# Side-chain changes in a nanobody designed against a DUF2844 protein

The target is a DUF2844 domain-containing protein from an Acidobacteriota bacterium, and the sequence used may be a single domain of it.

Target sequence: MIQRFQLGLLLLAAMIASAPRASAALGQPVRSVEGDRIMMQGELKIIPGEGFTVHQIATRAGITVKEYVSADGVVFGVSWHGSVFPDLSHLLGSYFAEFQRAAAAQATYRRRHIMVHTQKLVVETGGHMRDLRGRAYLPALLPAGASAAIVE

Starting nanobody (VHH, 123 residues): QVQLQESGGGLVQAGDSLRLSCAASGRTSSIYAMGWFRQAPGKEREFVAASDGGTYYADSVKGRFTISRNNAKNTVYLQMNSLKPEDTAVYYCVAEVATLDSSGNIIRITEYWGQGTQVTVSS

Co-folded model of the target and the binder:
């Protein structure tokens, strides 16, 4: 009796503690963008698009991150460009593990140019030293009538 | 933790060839990529070439420059053919040390820069 209540309470507490409020996450509500801005110590600019908005975070570390938000208020895509490598664990959120598994099947010495395409997730990385770029998006969440090309 | 030493710079005439070398020392087993940047007087540092398993070149040097790498010697080379006055710059070697997660994905890159070697191409 007491053992089960303690396990249940610990699991709930662990789930709450392991679900960070500020984590930028593909597939998460638009309110997560402010958490990303704070974590990246960046300046946020909101740019309107056709059926979506672009939440651009320009960081002092020399990377620009764009978070693409649907009319329903969900982050369906992210893109980045800059002189430093972004923290993909934060940008991809809950999809990071799926990216890790798919990317691990590729040759390790070519990891700068990765193309991951799973049922739910597309991630493309590229560029070169000090001019790094990439994007990720959830095809199922793209705005109606939009192509993936809008995530740039 | 990683030190880079460039060599092979100098004064040459337009049309000449030159080969730059960059030897890495220190904790070299974790070097993921090596490459070259250059900076002309009064200009921003610009990418020239990189090797990370594939090879990549700036448009301005494609077909004239060749990057190669000897991993056993932790050395990268830049063969520069058909040199032009506009190639005049300080050439910097760069090494990227990647921190990998347990699945082999890059989670962090640390960059190390050499001191630079002058290349001057006279007409």

The target site consists mainly of loops (S83, F85–D87, R110–H113 and G127–R130), together with helical L88, S89, F96 and Q100 and strand residue L132. Numbering is sequential along each chain and follows no antibody scheme.

All structures and binding differences here are computational predictions, not measurements. The starting nanobody, which has no reliably predicted pose, is the first working design.

## 1. Y32->D

With Y32->D in CDR1, predicted binding is stronger. A pose emerges in which binder D32 forms a salt bridge with target R112. The carboxylate plausibly complements this arginine-rich loop as neutral tyrosine cannot. The variant becomes the working design.

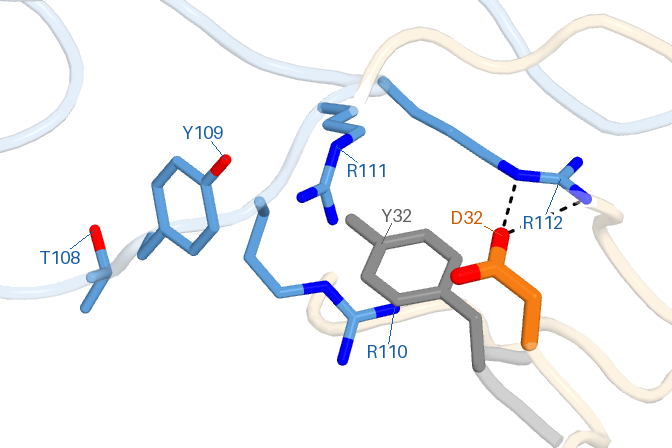
Y32->D beside target R110, R111 and R112, with the old side chain gray, the new one orange and target residues blue. These views use one predicted model apiece and draw its polar contacts as dashes; the description keeps to bonds found in a majority of the models.

## 2. Y56->Q

The CDR2 change Y56->Q outperforms the working design in silico. Like tyrosine, glutamine hydrogen-bonds to target H113 and rests against H113 and H128, so these contacts do not explain the gain. Q56 is carried forward, and in this design binder D32 pairs with both target R111 and R112.

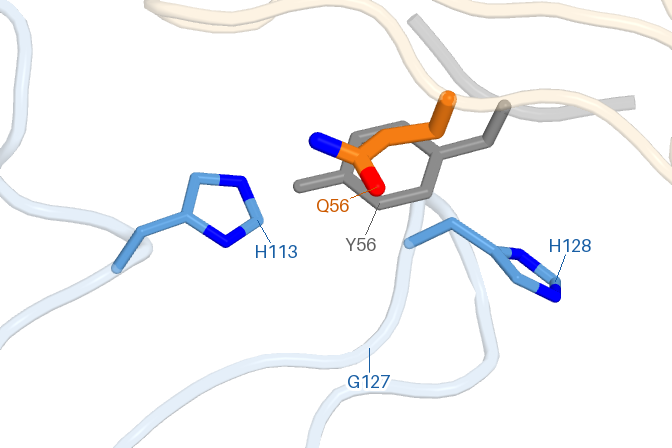
Y56->Q with target H113, G127 and H128.

## 3. M34->I

M34->I in CDR1 leaves predicted binding essentially unchanged. Either side chain only grazes target M129. Binder A33 gains packing against target R112 and M129, but binder I106 loses target F85, and binder D101 approaches the like-charged target D87. These shifts may cancel, and M34 stays for now.

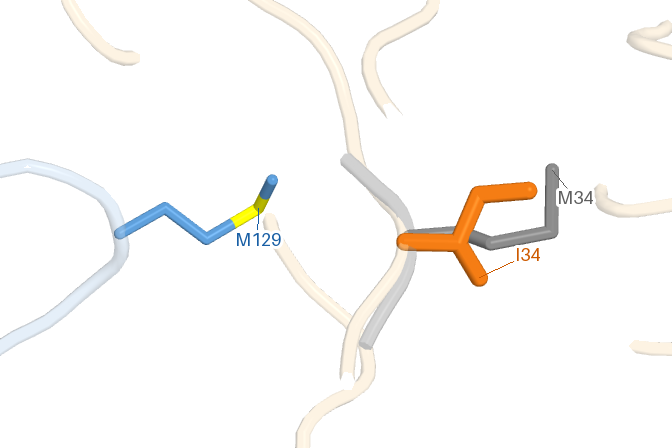
M34->I next to target M129.

## 4. E96->I

With E96->I in CDR3, predicted binding is far weaker, and the model finds no dependable pose. Binder E96 forms a salt bridge with target R112 while lying against M129. Isoleucine could offer nonpolar contact but no charge, which suggests that the ion pair matters. E96 is retained.

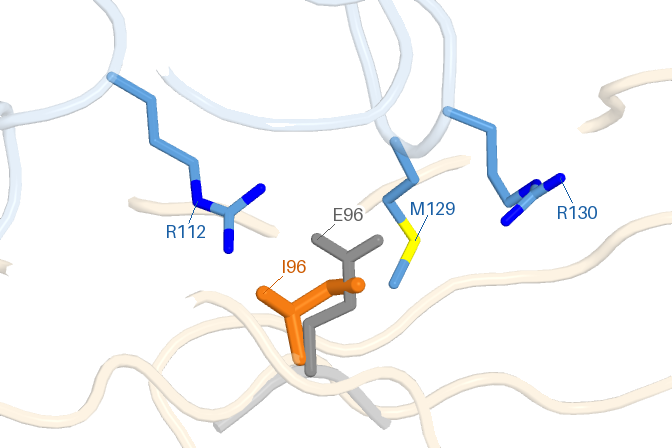
E96->I overlaid on the earlier design's pose, with target R112, M129 and R130.

## 5. D32->Y

The CDR1 reversion D32->Y scores far below the working design. Restoring tyrosine removes the carboxylate that pairs with target R111 and R112, and the pose becomes uncertain again. Binder Q56 apparently cannot compensate, so D32 stays.

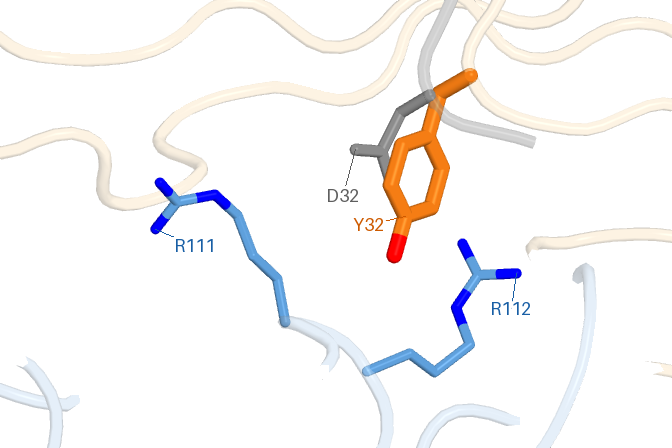
D32->Y with target R111 and R112.

## 6. G35->F

G35->F in CDR1 is predicted to bind much more weakly. Binder G35 lies at the edge of contact with target M129, and phenylalanine yields no reliable pose. The ring may fill space that the methionine needs. Glycine is kept.

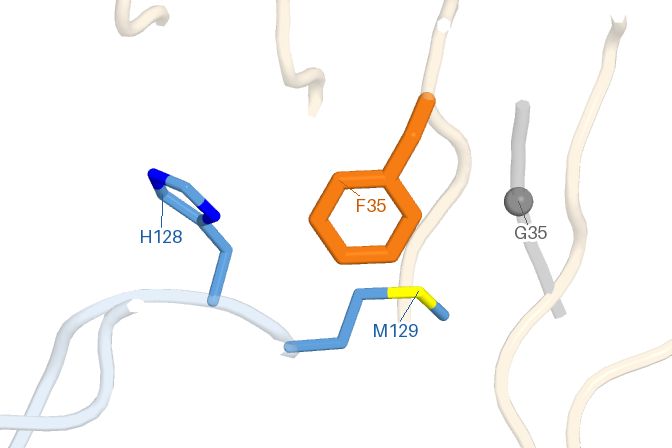
G35->F near target H128 and M129.

## 7. D32->L

Predicted binding is sharply reduced by D32->L in CDR1. Leucine branches like aspartate but cannot form salt bridges with target R111 and R112, and no credible pose remains. Together with the tyrosine result, this points to a need for negative charge. The change is dropped.

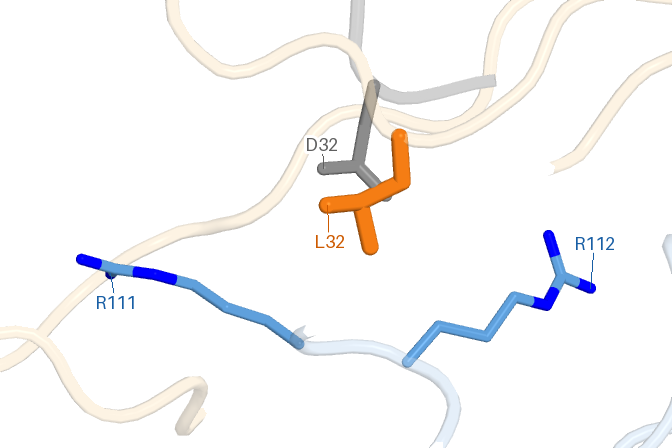
D32->L beside target R111 and R112.

## 8. E96->P

E96->P in CDR3 underperforms by a wide margin in silico. The pose that placed glutamate against target R112 and M129 is no longer supported. Proline may distort the backbone, but the loss of charge it shares with isoleucine is the simpler explanation. E96 remains.

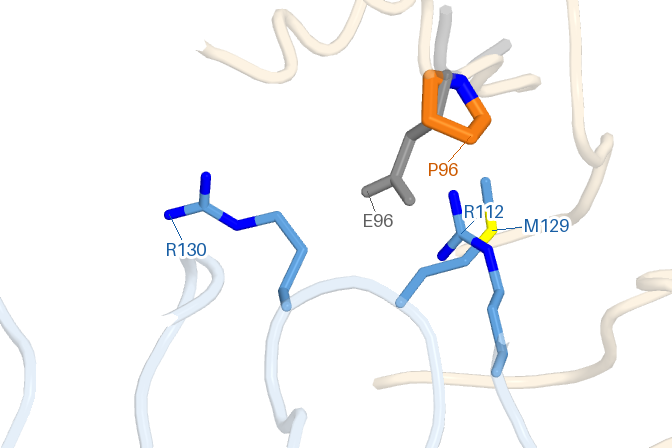
E96->P superimposed on the earlier design's pose, with target R112, M129 and R130.

## 9. D32->E

For D32->E in CDR1, predicted binding is weaker. Glutamate keeps the salt bridge with target R111 but loses that with R112. Charge seems sufficient to preserve a pose, while the shorter aspartate appears better placed to engage both arginines. The working design keeps D32.

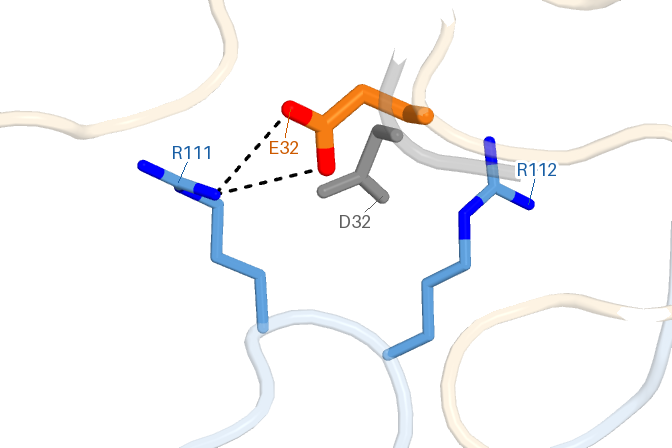
D32->E with target R111 and R112.

## 10. V94->F

V94->F, at the base of CDR3, scores below the working design. Valine contacts target M129, whereas phenylalanine also reaches R130. Binder E96 gains packing against target R112, but binder E111 loses its packing against R130. The ring may displace a more useful contact, and valine stays.

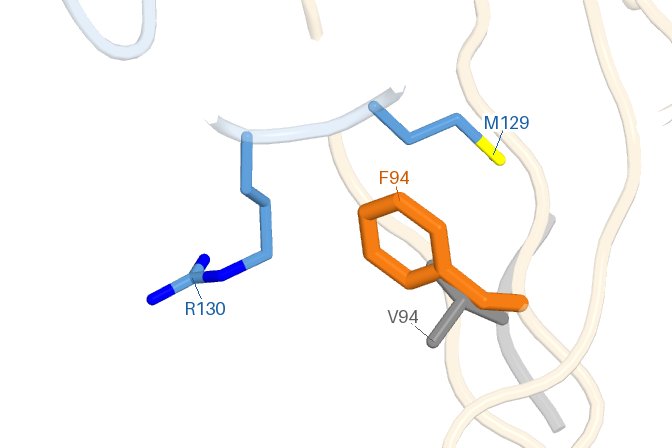
V94->F near target M129 and R130.

## 11. M34->I, L100->D and N105->Q

Combining M34->I in CDR1 with L100->D and N105->Q in CDR3 improves predicted binding. Binder L100 rests against target R111, whereas D100 forms a salt bridge with it. Binder N105 only brushes target F96, F99 and Q100. The longer Q105 hydrogen-bonds to target D87 and the L88 backbone, and packs against L88 and F96.

Binder I34 still just skims target M129. Binder A33 gains contact with target R112 and M129, and binder S103 with target F96. M34->I made little difference alone, so the CDR3 changes are the likelier contributors, though neither is isolated. All three enter the working design.

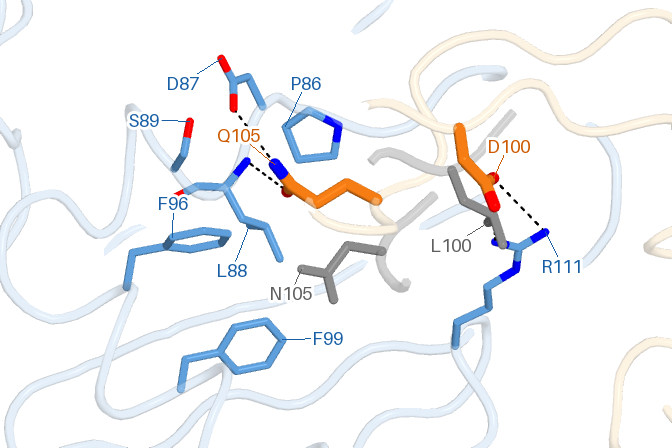
N105->Q and L100->D with target D87, L88, F96 and R111.

## 12. D32->K, D100->W and E111->W

With D32->K in CDR1 and D100->W and E111->W in CDR3, predicted binding is much weaker. No reliable pose survives the removal of acids that pair with target R111 and R112 (binder D32), R111 (binder D100) and R130 (binder E111). Lysine may also repel the arginines. The individual effects cannot be separated, and none of the changes is kept.

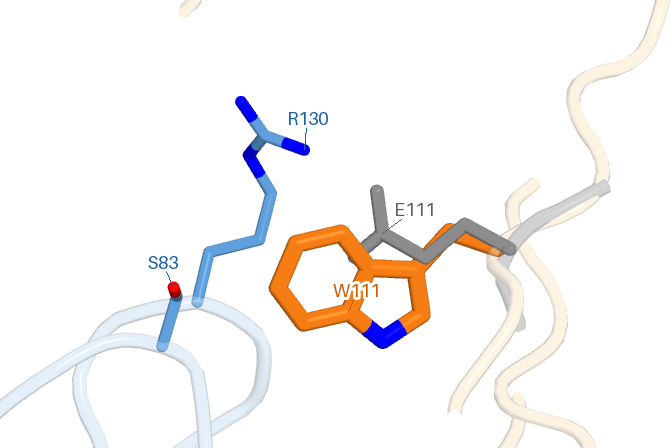
E111->W overlaid on the earlier design's pose, with target S83 and R130.

## 13. G54->T

G54->T in CDR2 scores about level with the working design. Threonine packs against target H113, which glycine hardly reaches. However, hydrogen bonds from binder Q56 to target H113 and from the binder S103 backbone to target Q100 disappear, as does binder A33's contact with target M129. The trade appears even, and G54 stays.

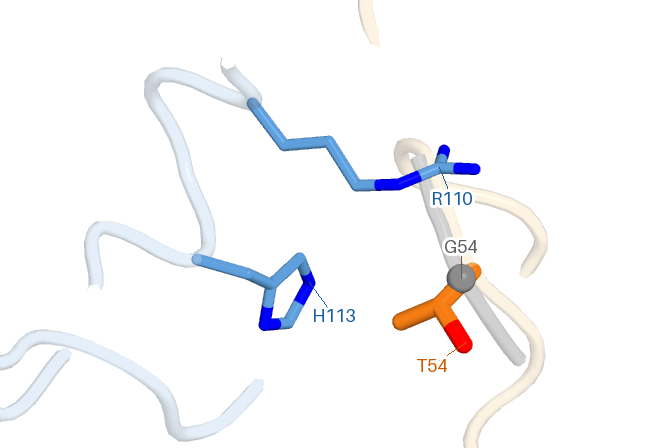
G54->T beside target R110 and H113.

## 14. G35->V

G35->V in CDR1 greatly reduces predicted binding. Glycine's marginal contact with target M129 gives way to an unresolved pose. Valine is much smaller than phenylalanine, which suggests that even modest bulk is unwelcome here. The change is discarded.

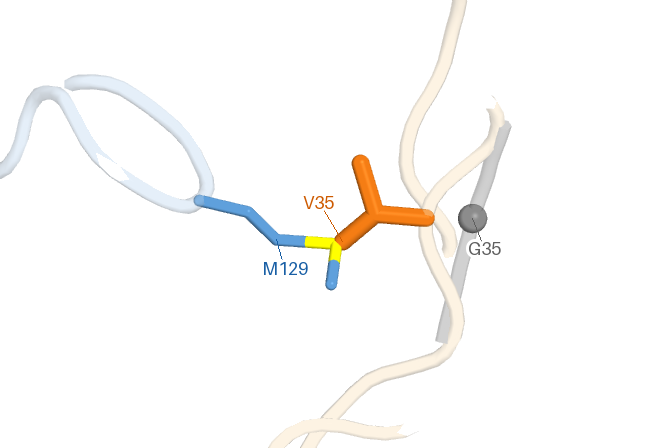
G35->V placed on the earlier design's pose, next to target M129.

## 15. D52->W, E96->Y and Q105->S

The variant with D52->W in CDR2 and E96->Y and Q105->S in CDR3 scores far below the working design. It lacks a trustworthy pose and gives up binder D52's hydrogen bond to target H113, binder E96's salt bridge with target R112, and binder Q105's reach to target D87, L88 and F96. Earlier results suggest that losing E96 could suffice, but the blame cannot be apportioned. None is adopted.

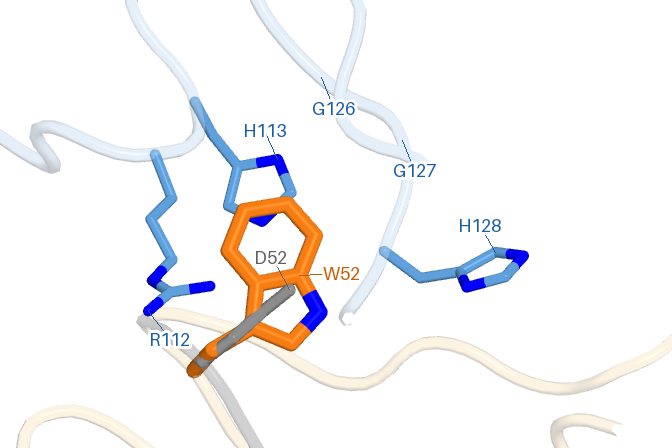
D52->W overlaid on the earlier design's pose, with target R112, H113 and H128.

## 16. G35->L

G35->L in CDR1 is predicted to bind far more weakly. A pose persists, but leucine meets target H128 instead of M129. Binder F37 likewise switches from M129 to H128, and binder A33 and A50 lose M129. Binder E96 gains packing against target R112 and a hydrogen bond to the M129 backbone, apparently too little to compensate. Crowding of the methionine would fit all three replacements of G35, which stays.

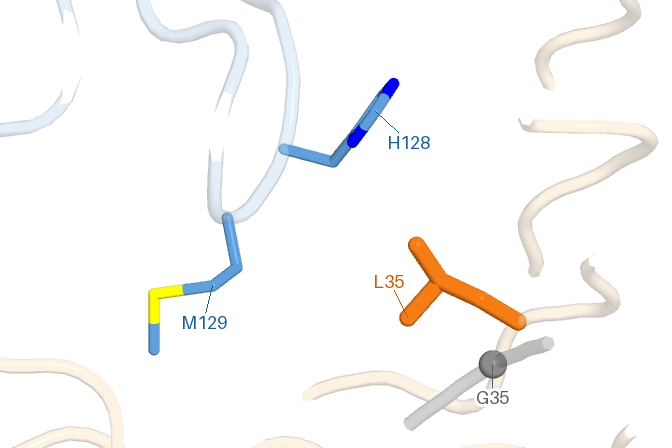
G35->L with target H128 and M129.

## 17. I34->F

Predicted binding is about the same with I34->F in CDR1. Phenylalanine, like isoleucine, scarcely meets target M129, consistent with a side chain facing the nanobody core. Binder F47 gains contact with target M129, while binder A33 loses target R112 and M129. I34 is retained.

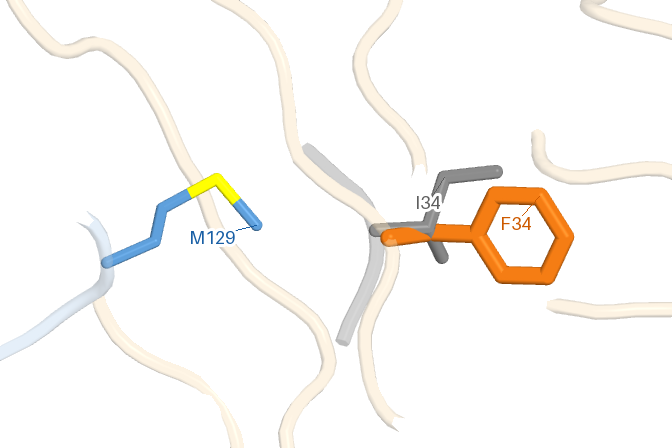
I34->F near target M129.

## 18. D52->Y

D52->Y in CDR2 substantially underperforms in silico. Aspartate hydrogen-bonds to and packs against target H113, whereas tyrosine lies against R112 instead. Binder Q56 also loses H113, and binder S103 loses target F96. The larger ring probably disrupts the polar arrangement around the histidine, so D52 stays.

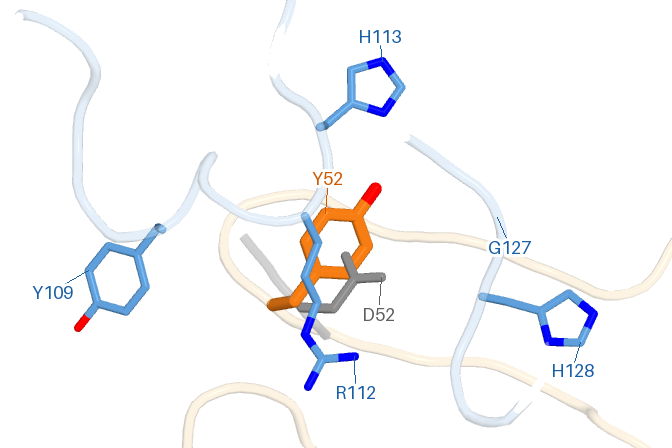
D52->Y with target R112, H113 and H128.

## Final design and target preferences

The best design is variant 11, carrying Y32->D, M34->I, Y56->Q, L100->D and N105->Q. Its predicted binding is far stronger than that of the start, and its modelled interface is moderately confident.

Final sequence: QVQLQESGGGLVQAGDSLRLSCAASGRTSSIDAIGWFRQAPGKEREFVAASDGGTQYADSVKGRFTISRNNAKNTVYLQMNSLKPEDTAVYYCVAEVATDDSSGQIIRITEYWGQGTQVTVSS

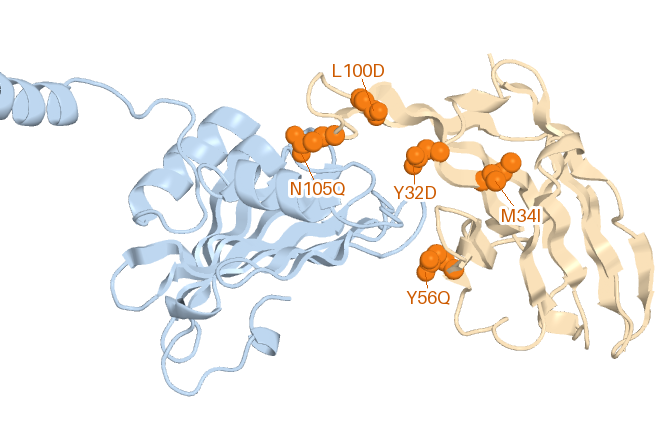
The final complex, with the target pale blue, the binder pale orange and side chains that differ from the start as orange spheres.

The predictions favor acids facing the target's arginines. The clearest cases are binder D32, against R111 and R112, and binder E96, against R112. Binder D100 and E111 pair with target R111 and R130 respectively, though neither is tested alone.

Target M129 appears to need a nonpolar pocket, lined by binder A33, F37, A50 and V94 and left open by G35. Around target H113, the model favors polar D52 and Q56 over tyrosines. Binder Q105 supplies hydrogen bonds at target D87 and L88, while binder I106 and I109 cover target F85. Binder positions 34 and 54 tolerate the changes tried.

The predictions argue against removing the charge at binder 32 or 96, lengthening D32, adding bulk at 35, or placing an aromatic ring at 52 or 94.